# Editing an antibody against a Lachnoanaerobaculum HIT domain protein

The target is a HIT (histidine triad) domain-containing protein from Lachnoanaerobaculum, and the binder is an antibody Fv.

Target sequence: MKDNNCAYCVQGDLLDKFGYPVGQMESGYLYIFKEQTKMGRVILAYKDHVSEIVDISDEERNLFFADVNKIAKVVHKVFAPSKVNYGMYGDTGCHLHMHIVPKYEGGDEWGSTFTMNPDKKYLKDSDYEEMAKIFRRDLNIEK

Starting design: VH: EVQLVESGGGLVKPGGSLRLSCAASGYIIDFYETHWVRQAPGKGLEWIGYIVEALGELHYNEKFKTRFTISVDKAKNSAYLQMNSLRAEDTAVYYCTRDIGGTHISAYWGQGTLVTVSS VL: DIQMTQSPSSLSASVGDRVTITCRASEDISNKLAWYQQKPGKVPKLLIYDASSLHTGVPSRFSGTGSGTDYTLTISSLQPEDVATYFCQQVYKLPLTFGQGTKLEIK

Here is the predicted structure of the unmutated complex.
């Protein structure tokens, strides 16, 4: 199921505005969120264009959350956050996705919810690929 | 575990140069603030500057900006402090530190390396 | 540049005493203040961040309070191992600046 107006379905220029591709997992596609105020923030987008977790089977939901857990373990290993926050927000977006957001005690927005679309800090272009390679290695995934 | 180890301190004559190294382990140095802080014997702490290599962020205390340069070597997971035109008042223990996630708060400190500038 | 002024410059106290050390900023720093402990011959160690939040592993007898320009580090019951110099640091605006330090000794 695809939607021509959905960045996760179409990818390309729409996705490139906010995400850097890491690779495919069992349940969907992993992207580095380009805005890196919270260093190591990523997005897991579900493989199909469905709106919410209620729109998929229990088995598919369990696989999705299993992938979230695998990604979070890599985030803990590589970035050593104090906690990881998880957010599925989609009032206007119709494609199931999970923000996986490392947070640091004493750091940005500690003790409150994370900002969905900040516009403060971006990696150098080559460093997105370097971060993506780390995730691919530790998750044992390609492209 | 997070560790930082400074090296490269020693005795140098006024006007000389010295490069200090900060070897990081237990984390990827590129993604965090690496600060340099110094302490003259029997004195307080003085902030020199910091770098976040992955963000291209580099900031100096104006006091040092013309003589000191901070850099990172990704391959060695290390930061450096290049000090030029050294003066007697630059005699200090030099520390590298890592912050808490972009906060400028130095949560991890190396053991320090002594720089002595004298004739 | 934001100047940080600590008071007192030194003090002596007995084991079990309540000790307070103050730090004044030359302008509002919005609780962006850290406290460090440096024991004799050792490197500085983070005690408190964001004016009042206790860093992991720091004994609960340490606490921080304050807002705006005026901040306080308190040791509720002084222990022998607390002999150190204490520094505040503002992390609100570059250049980052430390207080001159407060040397704490046991009588």

The site on the target combines helical residues, including V78, F79, D127, E130, M131 and I134, with loops around M39, Y104–G107 and K121–K124. Numbering runs sequentially along each chain, not by an antibody scheme. All structures and outcomes here are computed rather than measured, so real binding may differ.

## 1. Heavy-chain G56K

Heavy-chain G56, in CDR-H2, only grazes target K124. Owing to G56K, the complex is predicted to weaken greatly. No reliable binding pose emerges. A long, positive side chain may crowd this spot or repel K124. The edit is dropped.

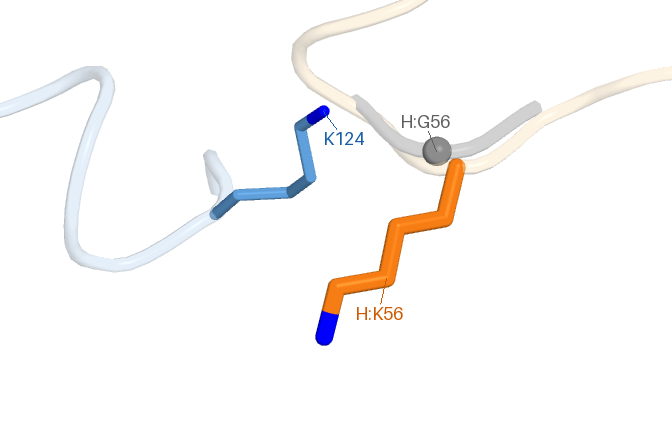
Heavy-chain G56K beside target K124, with the old side chain in gray, the new one in orange and the target in blue. The close-ups each come from a single predicted structure, whose polar contacts are dashed; the text follows the consensus of the predictions, so the two can differ.

## 2. Light-chain L54A

Light-chain L54, in CDR-L2, has marginal contact with target E105. Judged against the best design so far, the L54A candidate's predicted hold is neither firmer nor looser. Alanine is just as peripheral, suggesting that the leucine side chain contributes little. Leucine stays.

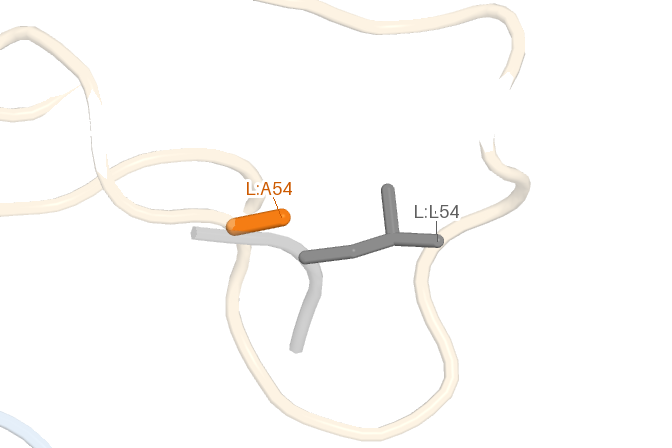
Light-chain L54A, with no target residue near enough to draw.

## 3. Heavy-chain F31S

Heavy-chain F31, in CDR-H1, nestles against target M39, F79, M131 and I134. Swapping in F31S is expected to leave a far weaker binder. The antibody has no dependable pose, probably because small, polar serine cannot cover this hydrophobic patch. Phenylalanine stays.

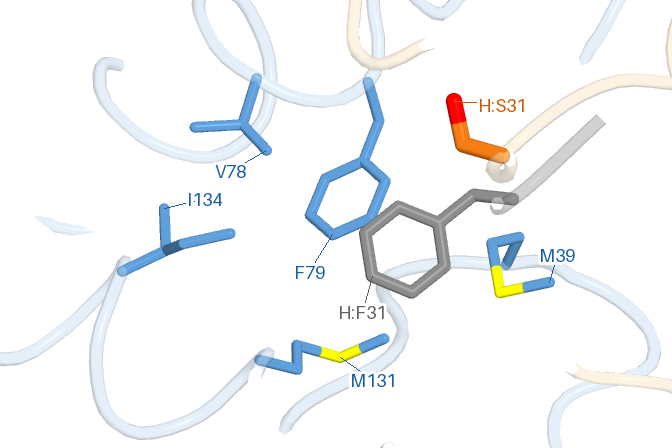
Heavy-chain F31S with target M39, V78, F79, M131 and I134.

## 4. Heavy-chain G56V + T103I

Heavy-chain G56 skims target K124, while T103, in CDR-H3, rests on target G107. With G56V + T103I in place, the modelled antibody plausibly binds much worse, and neither edit is kept.

Valine presses on K124 and isoleucine reaches target G106 as well as G107, but heavy-chain E53 loses its backbone hydrogen bond to K124. Together with G56K, this suggests that position 56 needs glycine's small size or flexibility, although T103I may share the blame.

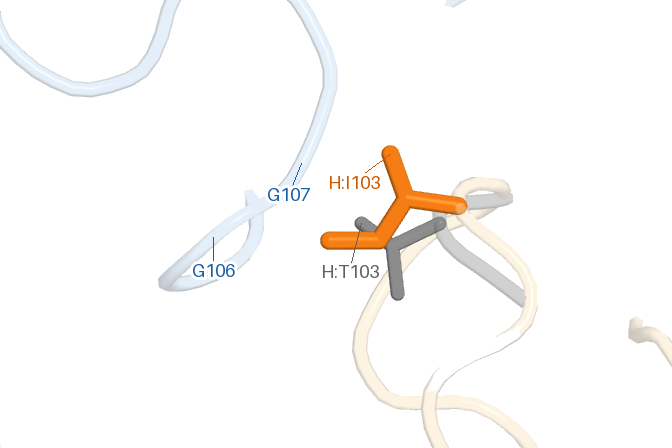
Heavy-chain T103I with target G106 and G107.

## 5. Heavy-chain E53N

Heavy-chain E53, in CDR-H2, makes a salt bridge and a backbone hydrogen bond to target K124, but also lies near the acidic target D127. Owing to E53N, the computed complex weakens.

Asparagine keeps the hydrogen bond and gives up the salt bridge. The attraction to K124 apparently outweighs the repulsion from D127, and glutamate is retained.

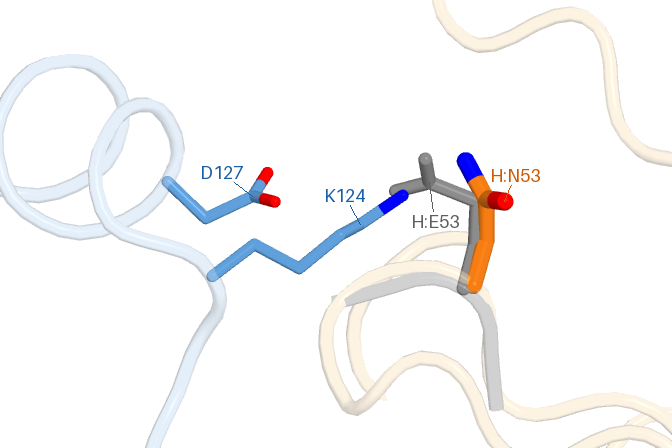
Heavy-chain E53N with target K124 and D127.

## 6. Light-chain L54I

This candidate changes the branching of light-chain L54, at the fringe of target E105. Its predicted hold matches that of the best design so far. Isoleucine makes no lasting target contact, which again suggests a minor position. The starting design stands.

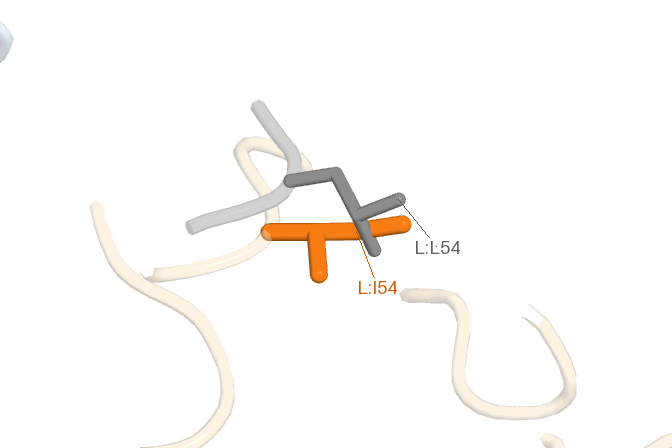
Light-chain L54I, with no target residue in drawing range.

## 7. Heavy-chain Y32F

Heavy-chain Y32, in CDR-H1, lies against target F79 and Y104 and hydrogen-bonds to the F79 backbone. Swapping in Y32F is predicted to give a stronger binder, and the edit is carried forward.

The ring keeps both aromatic neighbours and adds target M39. Heavy-chain R98 now bonds to the F79 backbone, and the backbones of heavy-chain I28 and target V78 pair up. Removing the hydroxyl probably lets the loop settle better against a hydrophobic surface.

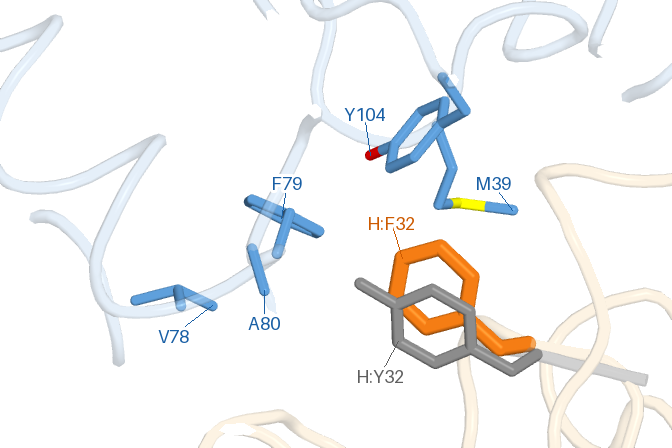
Heavy-chain Y32F with target M39, V78, F79, A80 and Y104.

## 8. Heavy-chain A54E + light-chain T56N

Heavy-chain A54, in CDR-H2, shares a backbone hydrogen bond with target K124 and touches D127. Light-chain T56, in CDR-L2, bonds to target E105 through both backbone and side chain. With A54E + T56N in place, binding is expected to be much worse, and both are discarded.

Glutamate brings negative charge close to target D127 and E130, while asparagine keeps only the backbone bond to E105. Heavy-chain R98 also loses its bond to target F79. Either edit could be responsible.

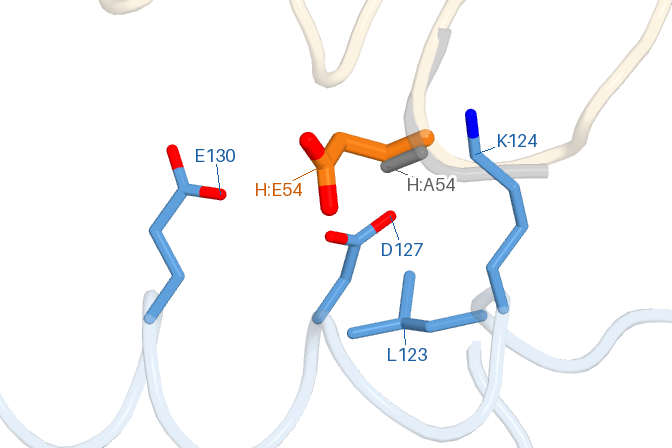
Heavy-chain A54E with target L123, K124, D127 and E130.

## 9. Heavy-chain Y27R

Heavy-chain Y27, in CDR-H1, only brushes target V78. Owing to Y27R, the modelled complex weakens sharply, so tyrosine stays.

Arginine sits at the edge of target K77, another positive residue, and heavy-chain I28 loses its backbone bond to V78 and its contact with target I134. The aromatic ring may support the loop's shape despite making little target contact.

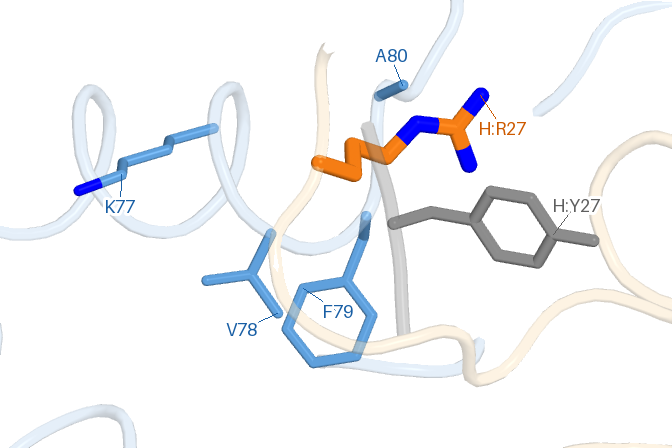
Heavy-chain Y27R with target K77, V78, F79 and A80.

## 10. Heavy-chain D30Q

Heavy-chain D30, in CDR-H1, lies near target D127 and E130, which share its negative charge. Judged against the best design so far, the D30Q candidate's predicted hold is firmer.

Neutral glutamine hydrogen-bonds to E130 and probably helps by relieving repulsion. Unlike heavy-chain E53, this acid has no salt bridge to the target to offset that cost. D30Q joins Y32F.

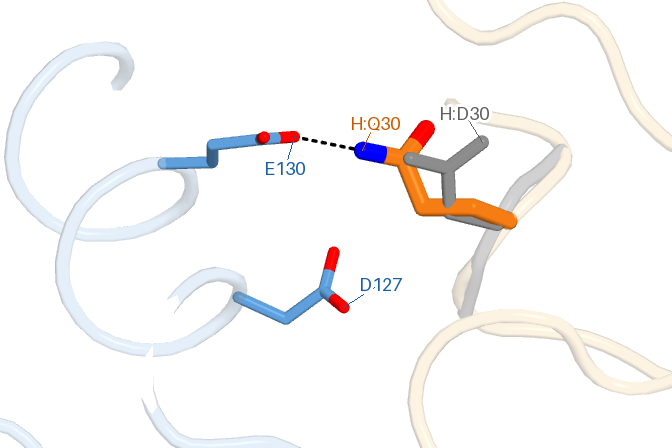
Heavy-chain D30Q with target D127 and E130.

## 11. Heavy-chain F31L + A54V

Heavy-chain F31 now contacts target M39, F79 and M131, while A54 meets target D127 and the K124 backbone. Swapping in F31L + A54V is predicted to leave a much weaker binder, and neither edit is kept.

Leucine falls short of M131, and valine adds contacts with target M39 and L123. Hydrogen bonds to the target's V78 and F79 backbones disappear. Redistributing bulk may shift the antibody's seating, though the two effects cannot be separated.

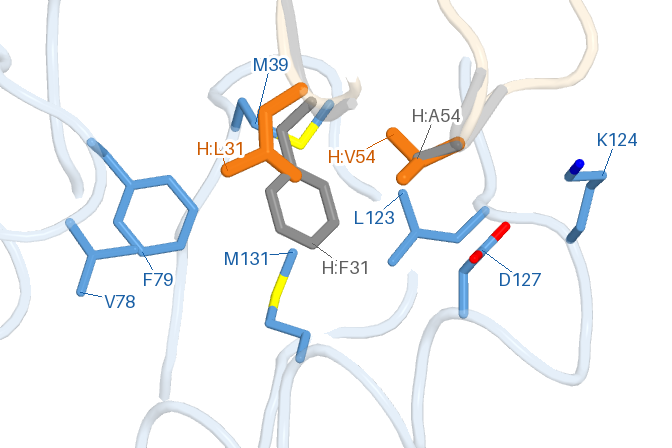
Heavy-chain F31L + A54V with target M39, V78, F79, L123, K124, D127 and M131.

## 12. Heavy-chain E57Q + light-chain D50H

Heavy-chain E57, in CDR-H2, hardly reaches target K121, and light-chain D50, in CDR-L2, skims target G106. With E57Q + D50H in place, the modelled antibody plausibly binds about the same.

Glutamine has no stable partner on the target, while histidine rests on G106. The effects may be small or may cancel. Neither edit is adopted.

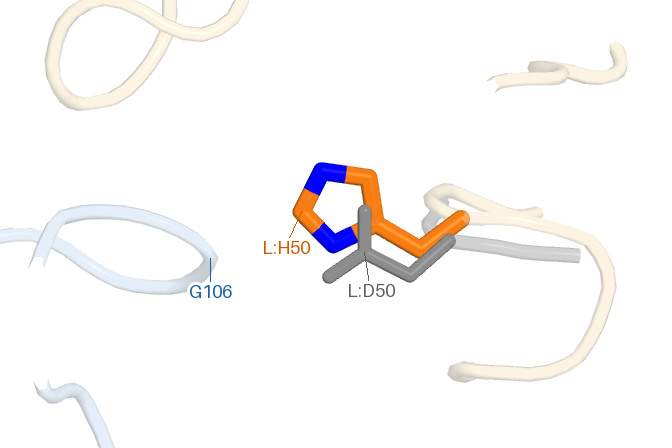
Light-chain D50H with target G106.

## 13. Heavy-chain I28V + G101Y

Heavy-chain I28, in CDR-H1, contacts target V78 and I134 and bonds to the V78 backbone. Heavy-chain G101, in CDR-H3, grazes target Y104, G107 and D108. Owing to I28V + G101Y, the complex is predicted to strengthen, and both edits are carried forward.

Valine preserves isoleucine's contacts. Tyrosine spreads over target T37, K38, M39 and Y104 and hydrogen-bonds to the Q36 backbone. This added surface is a plausible explanation, but neither edit is tested alone.

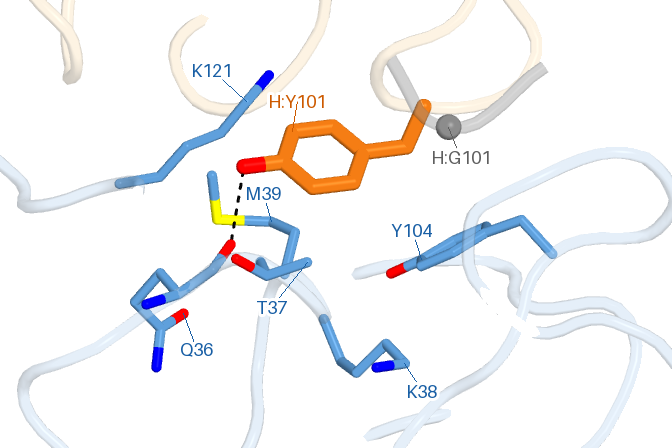
Heavy-chain G101Y with target Q36, T37, K38, M39, Y104 and K121.

## 14. Heavy-chain R98I

Heavy-chain R98, in CDR-H3, hydrogen-bonds to the backbone of target F79. Against the best design so far, the R98I candidate's computed hold is far looser, so arginine stays.

Isoleucine's side chain cannot donate that bond and finds no steady contact. Heavy-chain I100 also loses target E105 and G106, and heavy-chain Y101 loses its bond to target Q36. Arginine therefore seems to help position the whole loop.

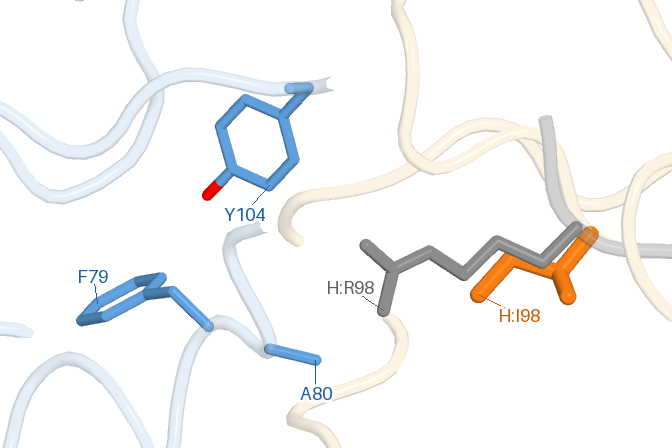
Heavy-chain R98I with target F79, A80 and Y104.

## 15. Heavy-chain Y27F

Heavy-chain Y27 now lies loosely beside target K77 through A80. Swapping in Y27F is expected to leave an about equally good binder, and the edit is not adopted.

Phenylalanine makes the same faint contacts. Set beside Y27R, this suggests that the ring matters more than the hydroxyl.

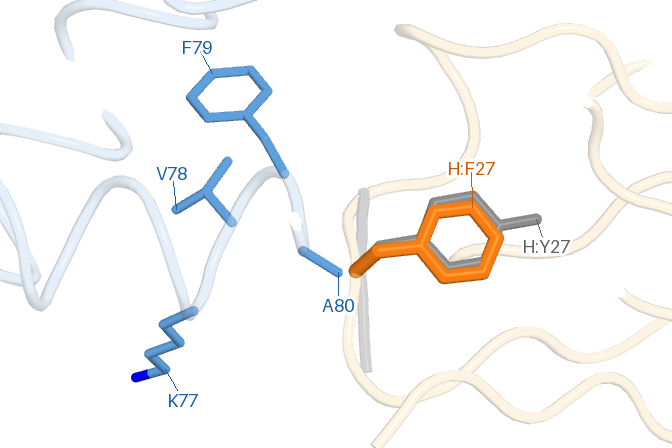
Heavy-chain Y27F with target K77, V78, F79 and A80.

## 16. Heavy-chain F31I + light-chain T56H

Heavy-chain F31 covers target M39, F79 and M131, and light-chain T56 hydrogen-bonds to target E105. With F31I + T56H in place, predicted binding is much worse, and both are dropped.

Isoleucine misses M131, as leucine does, and histidine loses the bonds to E105. Heavy-chain R98 also releases the F79 backbone. The result fits a need for a large ring at position 31, although T56H may contribute.

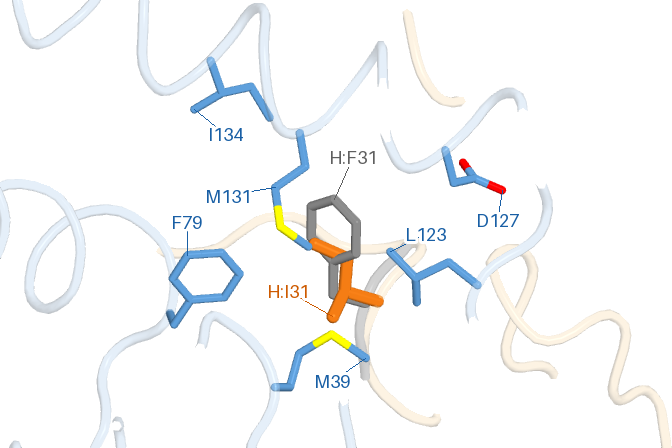
Heavy-chain F31I with target M39, F79, L123, D127, M131 and I134.

## 17. Heavy-chain L55I + light-chain Y49E

Heavy-chain L55, in CDR-H2, leans on target K121 and L123. Light-chain Y49, in the framework, covers target E105 and G106 and hydrogen-bonds to E105. Owing to L55I + Y49E, the modelled complex weakens greatly, and neither edit is kept.

Isoleucine retains leucine's partners, but glutamate scarcely reaches E105, and heavy-chain V28 comes away from target V78. Trading a ring for an acid beside E105 is a likely cost, though this pair does not isolate it.

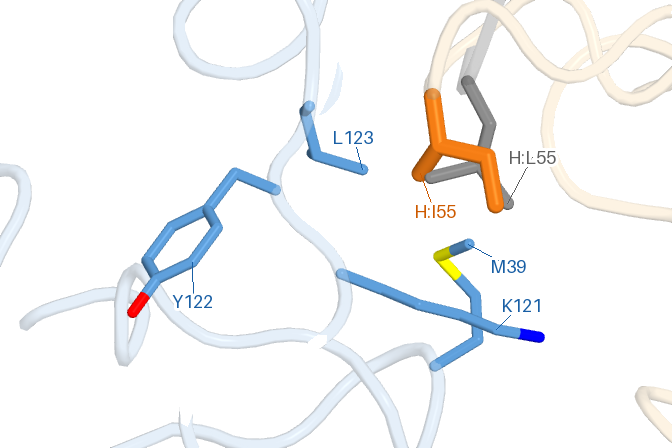
Heavy-chain L55I with target M39, K121, Y122 and L123.

## The resulting design

The best design overall carries heavy-chain I28V + D30Q + Y32F + G101Y and an unchanged light chain. It is predicted to bind far better than the start, with a confidently modelled interface.

Final design: VH: EVQLVESGGGLVKPGGSLRLSCAASGYVIQFFETHWVRQAPGKGLEWIGYIVEALGELHYNEKFKTRFTISVDKAKNSAYLQMNSLRAEDTAVYYCTRDIYGTHISAYWGQGTLVTVSS VL: DIQMTQSPSSLSASVGDRVTITCRASEDISNKLAWYQQKPGKVPKLLIYDASSLHTGVPSRFSGTGSGTDYTLTISSLQPEDVATYFCQQVYKLPLTFGQGTKLEIK

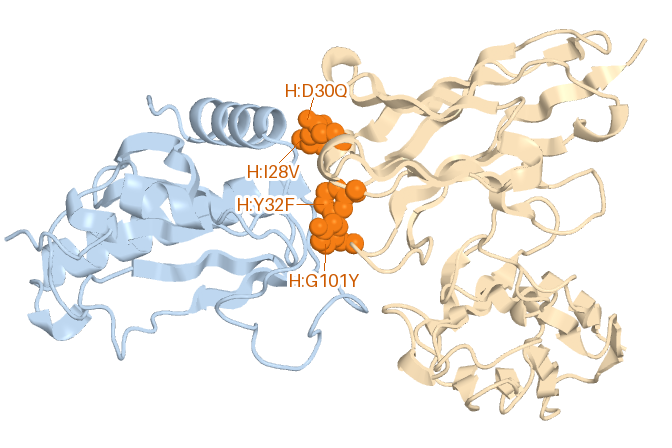
The final complex, with the target in pale blue, the binder in pale orange and the side chains that differ from the start as orange spheres.

## What this target wants from a binder

The predictions favor phenylalanines at heavy-chain 31 and 32, covering the hydrophobic surface of target M39, F79, Y104 and M131. Around them, hydrogen bonds reach the target's backbone from heavy-chain V28, A54, R98 and Y101. The favorable V28 and Y101 are assessed only as a pair, with the tyrosine extending the interface over target Q36–K38.

Charge preferences are local. The predictions favor neutral glutamine at heavy-chain 30, near target D127 and E130, where heavy-chain K74 supplies salt bridges. At heavy-chain 53 they favor an acid that pairs with target K124. Target E105 is met by hydrogen bonds from light-chain Y49 and T56, while heavy-chain L55 and I100 lay nonpolar side chains against the target's loops.

The predictions argue against shrinking heavy-chain F31, losing the polar reach of heavy-chain R98 or replacing the ring at heavy-chain 27 with a positive charge. They also favor leaving heavy-chain G56 as glycine. Less certainly, since the evidence comes from paired edits, they favor keeping heavy-chain A54 small and uncharged and preserving light-chain Y49 and T56.